# Side-chain replacements in a minibinder for a DUF3347 domain-containing protein

The target is a DUF3347 domain-containing protein from Reichenbachiella.

Target sequence: MKYSYLIIAGLFISACNSNPKSAPEATSEPTEEAIVETADSMEGVKFKSKGIQTIYSAYEKLRDALVATDYETAKTFAKDLSEALKADESTWQQASMADGIMNAGEIETARAVFSELNNSMESVFEGAIESGEINKCFCPMALDNEGASWFSTTKEIKNPYFGDKMLKCGVVKKTIK

Starting binder: DEEEEEEEKRRRKKRKRKIIIIVYQIAKEIMNRAASSGNREALEIAKEIVDRIIRAAVAFLAQ

All structures and binding changes described here are computed predictions, not measurements.

## K13R

Lys13, in the binder's first helix, only grazes target Asp144. Does K13R weaken or strengthen the binder's grip?

Prediction: It weakens it. Arg13 forms a salt bridge with Asp144, but the binder shifts. Among other rearrangements, its Tyr24 leaves target Ser120 and its Asp51 loses a hydrogen bond to target Trp92, which may outweigh the gain. The starting design remains the parent sequence.

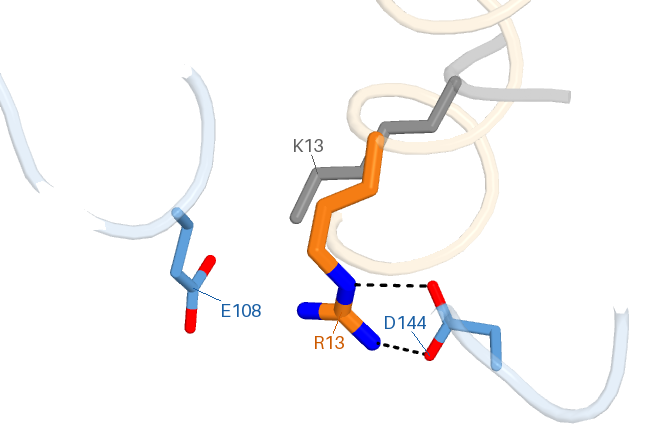
K13R with target Glu108 and Asp144, the old side chain in gray, the new in orange and target residues in blue. Here and below, any dashes link polar atoms that lie close in one sampled model; the text follows the consensus of the predictions, so the two can differ.

## N32D

Asn32, in the binder's first helix, has no lasting contact with the target. Could N32D weaken the interaction?

Prediction: Unlikely; it should strengthen it greatly. Asp32 also lacks a steady partner, and although binder Met31 now meets target Gln93, the contacts hardly explain so large a gain. N32D joins the parent sequence.

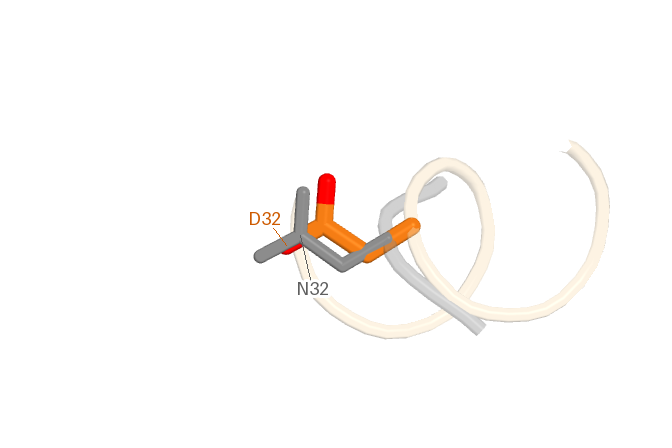
N32D, with no target residue near enough to draw.

## I20L

Ile20, in the binder's first helix, rests against target Met97. What's the binding verdict on I20L?

Prediction: Favorable, with stronger binding. Leu20 keeps Met97 and also reaches target Val113. Branching farther from the backbone probably suits this hydrophobic patch, and the replacement is carried forward.

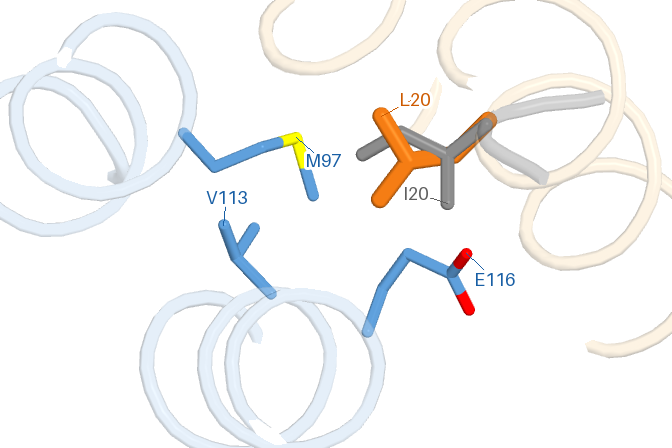
I20L with target Met97, Val113 and Glu116.

## V50S

Val50, in the binder's second helix, lies against target Gln93. How would you characterise the outcome of V50S?

Prediction: Severely impaired binding. Ser50 only brushes target Gln93 and Ser96, and a new contact between binder Leu20 and target Glu116 does not compensate. Small, polar serine probably fills this space poorly, so Val50 stays.

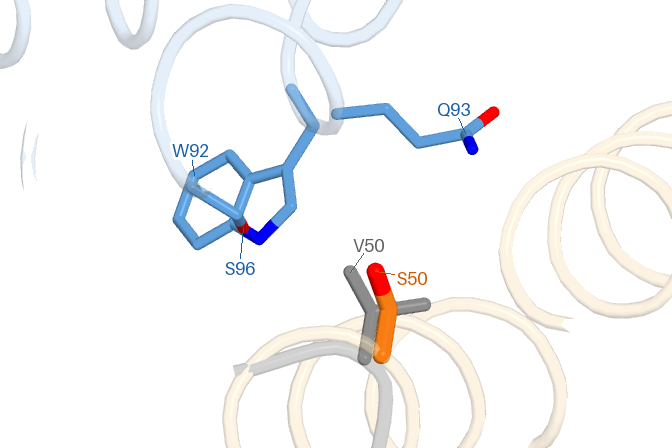
V50S with target Trp92, Gln93 and Ser96.

## K13R+V50S

In the present parent sequence, Lys13 has no steady partner and Val50 meets target Gln93. Suppose K13R+V50S were present: would this be a poorer binder?

Prediction: Yes, a poorer one. Arg13 again pairs with target Asp144, while Ser50 scarcely reaches the target. The loss is milder than with V50S alone, suggesting that arginine helps in this setting despite its earlier cost. Neither replacement is kept.

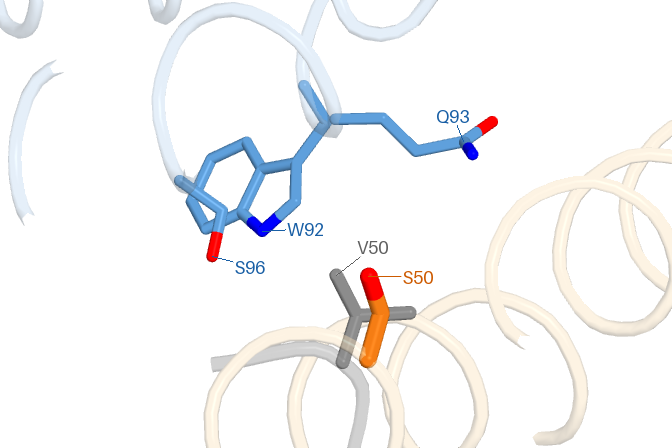
V50S in the K13R+V50S variant, with target Trp92, Gln93 and Ser96.

## R40K+L43V

In the binder's second helix, Arg40 forms a salt bridge with target Glu89, which Leu43 skims. Can R40K+L43V be regarded as beneficial?

Prediction: No, it is inconsequential. Lys40 loses the bridge, and Val43 still skims Glu89. That charge pair appears dispensable, and the parent sequence stands.

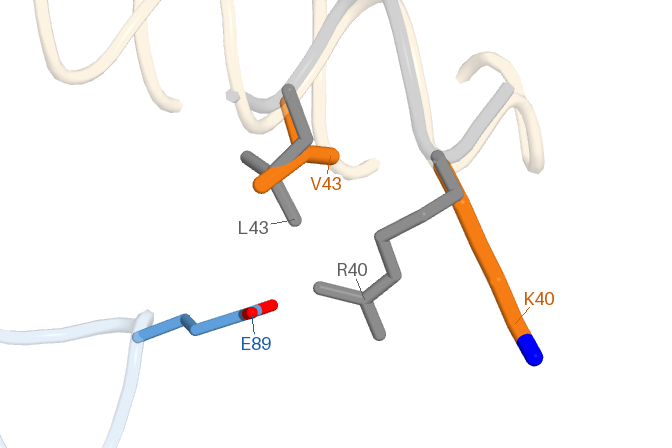
R40K+L43V with target Glu89.

## V58L

Val58, late in the binder's second helix, nestles against target Gly100, Ala104 and Val113. Does V58L loosen or tighten the grip?

Prediction: It loosens it sharply. The variant cannot be placed reliably on the target, so its contacts are unknown. Leucine may be too long for the close approach that the target's glycine and alanine allow. Val58 is retained.

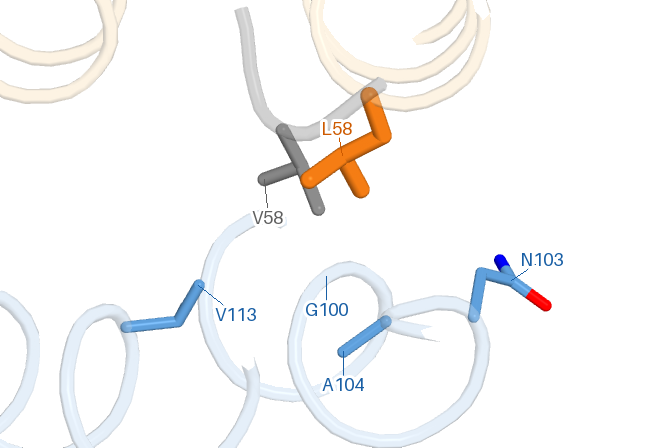
V58L with target Gly100, Asn103, Ala104 and Val113.

## I21H+M31Q

Along the binder's first helix, Ile21 touches target Glu116, and Met31 touches target Trp92 and Gln93. Could I21H+M31Q weaken the interaction?

Prediction: Yes, it likely weakens it. Both positions keep their partners, and His21 adds a hydrogen bond to Glu116. Binder Val50 gains contact with Trp92, while binder Lys47 loses its packing against target Glu89. Glutamine may suit the tryptophan ring less well than methionine does, but neither replacement is tested alone. Both are dropped.

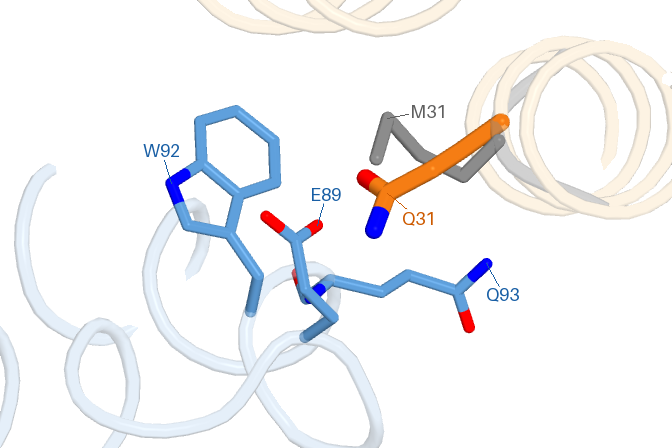
M31Q with target Glu89, Trp92 and Gln93.

## L43V

Binder Leu43 makes only glancing contact with target Glu89. What's the verdict on L43V by itself?

Prediction: Indifferent, with no real change in binding. Val43 touches Glu89 just as lightly, so there is probably little to lose by shortening this side chain. Leu43 stays.

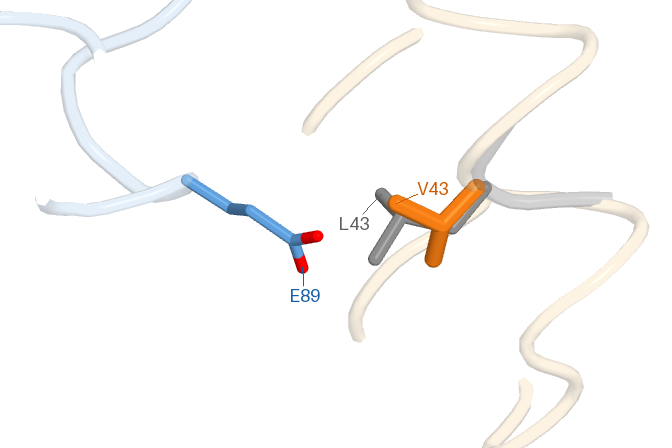
L43V with target Glu89, the old binder superimposed on the new pose.

## R10K

Arg10, in the binder's first helix, leans on target Asp144. How would you describe the outcome of R10K?

Prediction: Unchanged binding. Lys10 preserves both the contact and the positive charge, which plausibly makes the two interchangeable. The parent sequence keeps Arg10.

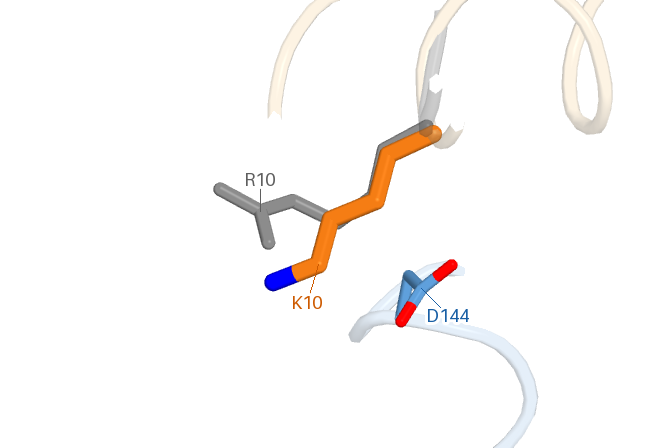
R10K with target Asp144.

## D51W

Asp51, in the binder's second helix, hydrogen-bonds to target Trp92 and Ser96, but sits near the like charge of target Asp99. Suppose D51W were present: would binding be poorer?

Prediction: Yes, poorer. Trp51 spreads over target Lys86, Trp92, Ala95, Ser96 and Asp99, and backbone hydrogen bonds appear elsewhere. However, the aspartate's hydrogen bonds vanish, and binder Val50 parts from target Gln93. Those specific interactions seem worth more than the broader contact, so Asp51 remains.

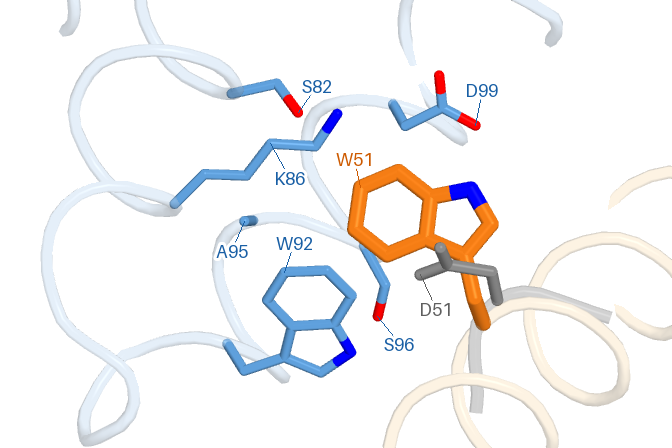
D51W with target Ser82, Lys86, Trp92, Ala95, Ser96 and Asp99.

## R55Y

Arg55, in the binder's second helix, has no consistent target partner. Can R55Y be considered beneficial for engagement?

Prediction: No, it makes little difference. Tyr55 reaches target Asn103, but this contact apparently adds little, and the variant is set aside.

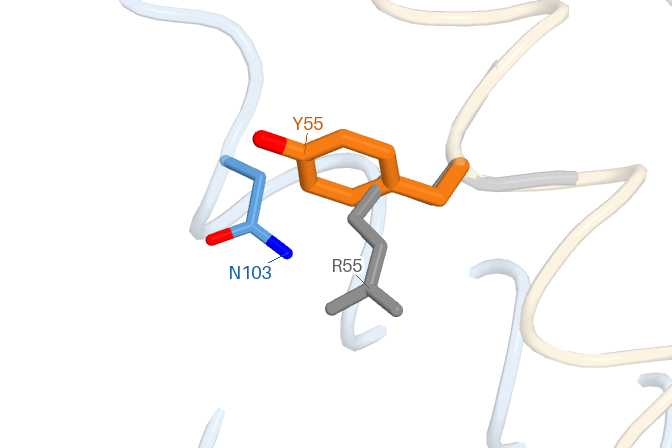
R55Y with target Asn103.

## I21S+Y24N

In the binder's first helix, Ile21 meets target Glu116, while Tyr24 lies across target Gln93, Met97 and Ser120. Does I21S+Y24N weaken or strengthen the grip?

Prediction: It strengthens it. Asn24 hydrogen-bonds to target Gln93, Glu116 and Ser120, makes a backbone hydrogen bond with Gln93, and still touches Met97. Ser21 hardly reaches Glu116, but binder Leu20 now rests against it; binder Met31 and Val50 lose their packing with Gln93.

An amide can both donate and accept hydrogen bonds, so it plausibly suits this polar patch, although the two replacements are not tested separately. Both enter the parent sequence.

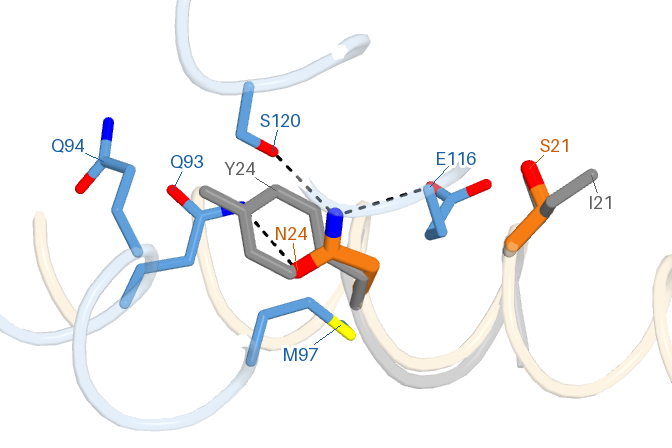
I21S+Y24N with target Gln93, Gln94, Met97, Glu116 and Ser120.

## N24Q+R55D

Binder Asn24 now links target Gln93, Glu116 and Ser120, while binder Arg55 just grazes target Asn103. Could N24Q+R55D weaken the interaction?

Prediction: Yes, it likely weakens it greatly. No dependable bound arrangement emerges. The longer glutamine might overshoot its hydrogen-bond partners, or Asp55 might be repelled by acidic target residues, but the effects cannot be separated. Neither replacement is kept.

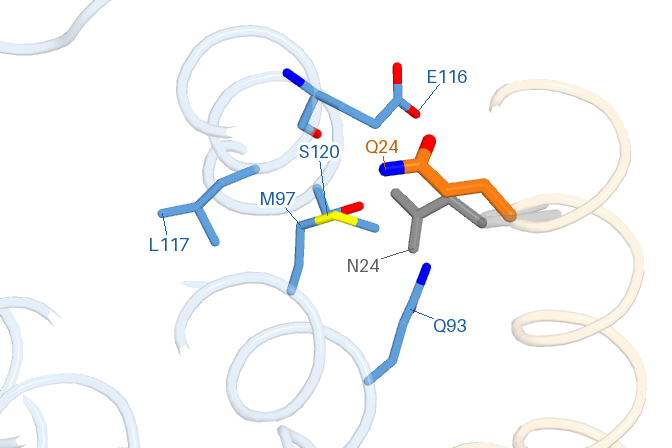
N24Q with target Gln93, Met97, Glu116, Leu117 and Ser120, the variant superimposed on the earlier design's pose.

## R10Y+V50H

Binder Arg10 contacts target Asp144, and binder Val50 now lightly touches target Trp92, Gln93 and Ser96. What's the binding verdict on R10Y+V50H?

Prediction: Unfavorable, with weaker binding. Tyr10 hydrogen-bonds to the backbone of Asp144, and His50 presses against Trp92 and Gln93. Meanwhile binder Asn24 loses its backbone hydrogen bond with Gln93 and its bond to target Ser120, and binder Leu20 leaves target Met97. The bulkier histidine may disturb these interactions, though Tyr10 could contribute. The parent sequence stands.

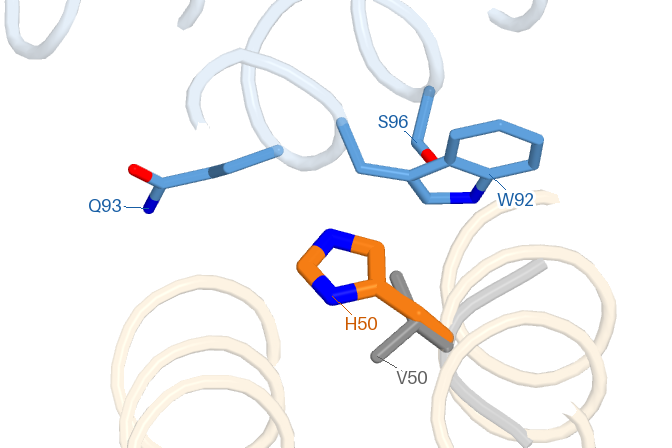
V50H with target Trp92, Gln93 and Ser96, the old binder superimposed on the new pose.

## V58E

Binder Val58 sits against target Gly100 and Val113. How would you characterise the outcome of V58E?

Prediction: Greatly impaired binding. The modelled complex is too uncertain to show contacts. Glutamate brings charge to a nonpolar spot and, like leucine, is longer than valine, so limited room could explain both results. Val58 stays.

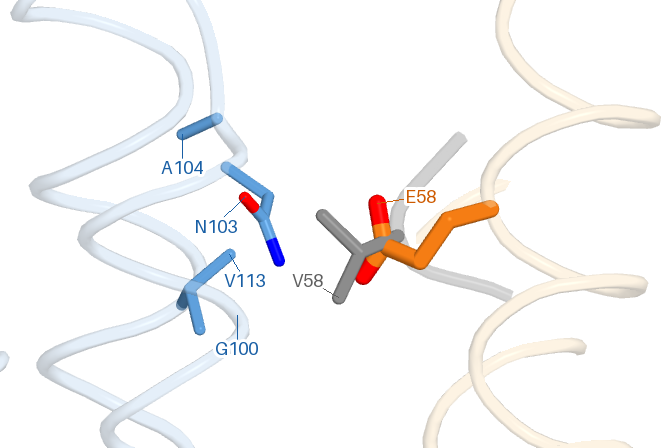
V58E with target Gly100, Asn103, Ala104 and Val113, the variant superimposed on the earlier design's pose.

## K47R

Lys47, in the binder's second helix, lies along target Trp92 and forms a salt bridge with target Glu89. Suppose K47R were present: would this become a poorer binder?

Prediction: No, about as good as before. Arg47 keeps both interactions, and binder Glu44 no longer sits near the like charge of Glu89. Either long, positive side chain seems adequate, and Lys47 is retained.

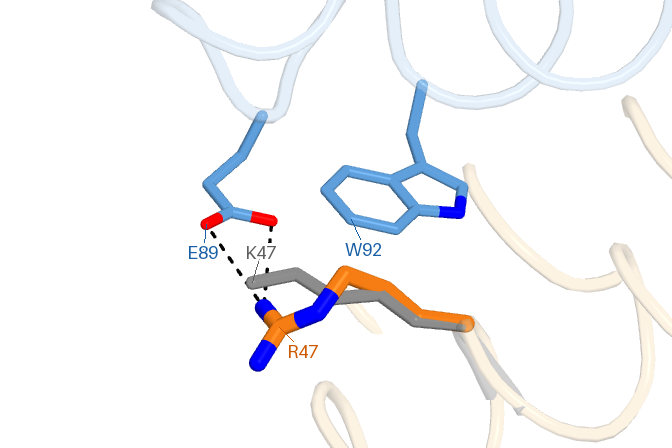
K47R with target Glu89 and Trp92.

## K13L

Binder Lys13 still has no stable contact with the target. Can K13L be regarded as beneficial?

Prediction: No, it is inconsequential. Leu13 finds no partner either, suggesting that the interface does not need a charge here. The replacement is not adopted.

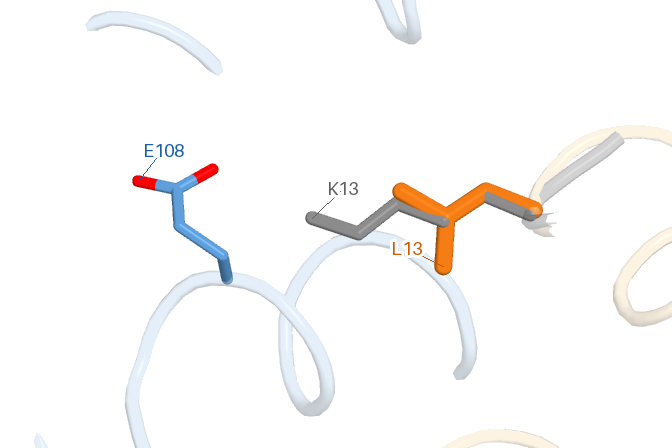
K13L with target Glu108.

## L20H+L61Q

Binder Leu20 fits against target Met97, Val113 and Glu116, while Leu61, near the end of the binder's second helix, meets target Thr109. Does L20H+L61Q weaken or strengthen the grip?

Prediction: It weakens it severely. No trustworthy placement is found. Both replacements put polar groups where leucines made contact, probably eroding hydrophobic packing, but their separate shares are unknown. Both leucines stay.

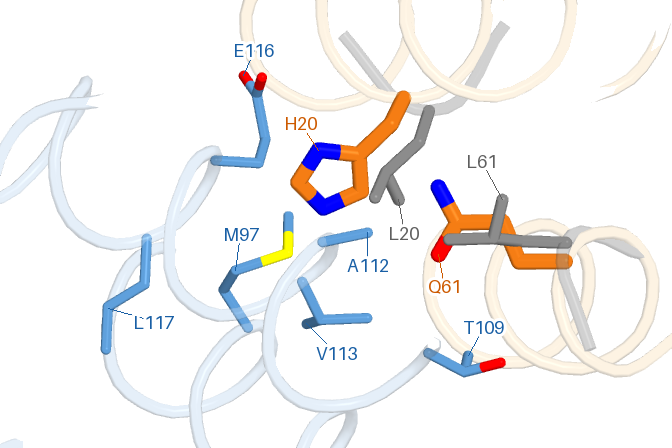
L20H+L61Q with target Met97, Thr109, Ala112, Val113, Glu116 and Leu117, the variant superimposed on the earlier design's pose.

## What this target asks of a binder

The best design carries I20L+I21S+Y24N+N32D. Its interface is modelled with confidence, and it is predicted to bind far better than the starting binder.

Final sequence: DEEEEEEEKRRRKKRKRKILSIVNQIAKEIMDRAASSGNREALEIAKEIVDRIIRAAVAFLAQ

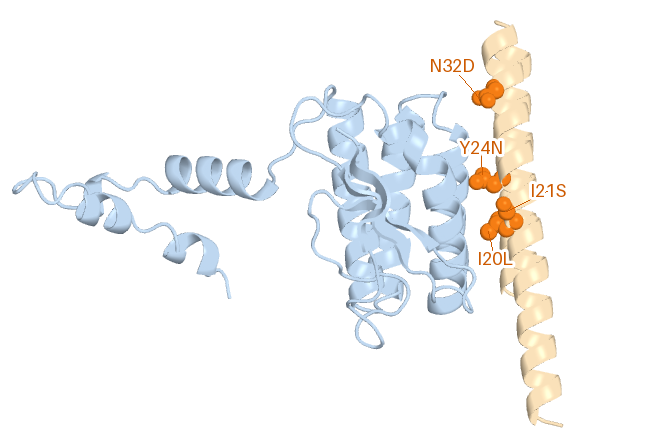
The whole final complex, with the target pale blue, the binder pale orange and the side chains that differ from the start as orange spheres.

The predictions favor closely fitted aliphatic side chains on the binder: Leu20 against target Met97 and Val113, Val58 against target Gly100 and Val113, and Val50 near target Gln93. Binder Met31, Ile54 and Leu61 extend the packing to target Trp92, Met97 and Thr109 respectively, though none is tested alone.

For the polar patches, they favor short hydrogen-bonding side chains: binder Asn24, introduced with Ser21, facing target Gln93, Glu116 and Ser120, and binder Asp51 facing target Trp92 and Ser96. Binder Asp32 is strongly favored for reasons the contacts leave open.

Positive side chains meet the target's acidic loops. Lysine and arginine serve about equally at binder positions 10 and 47, while binder Arg17, never replaced, bridges target Asp144 and Glu146.

The predictions argue against longer or charged residues at binder position 58, serine at 50, tryptophan at 51, and polar residues at 20 and 61 together. They also discourage adding a contact at the expense of the hydrogen bonds made by binder Asn24 and Asp51.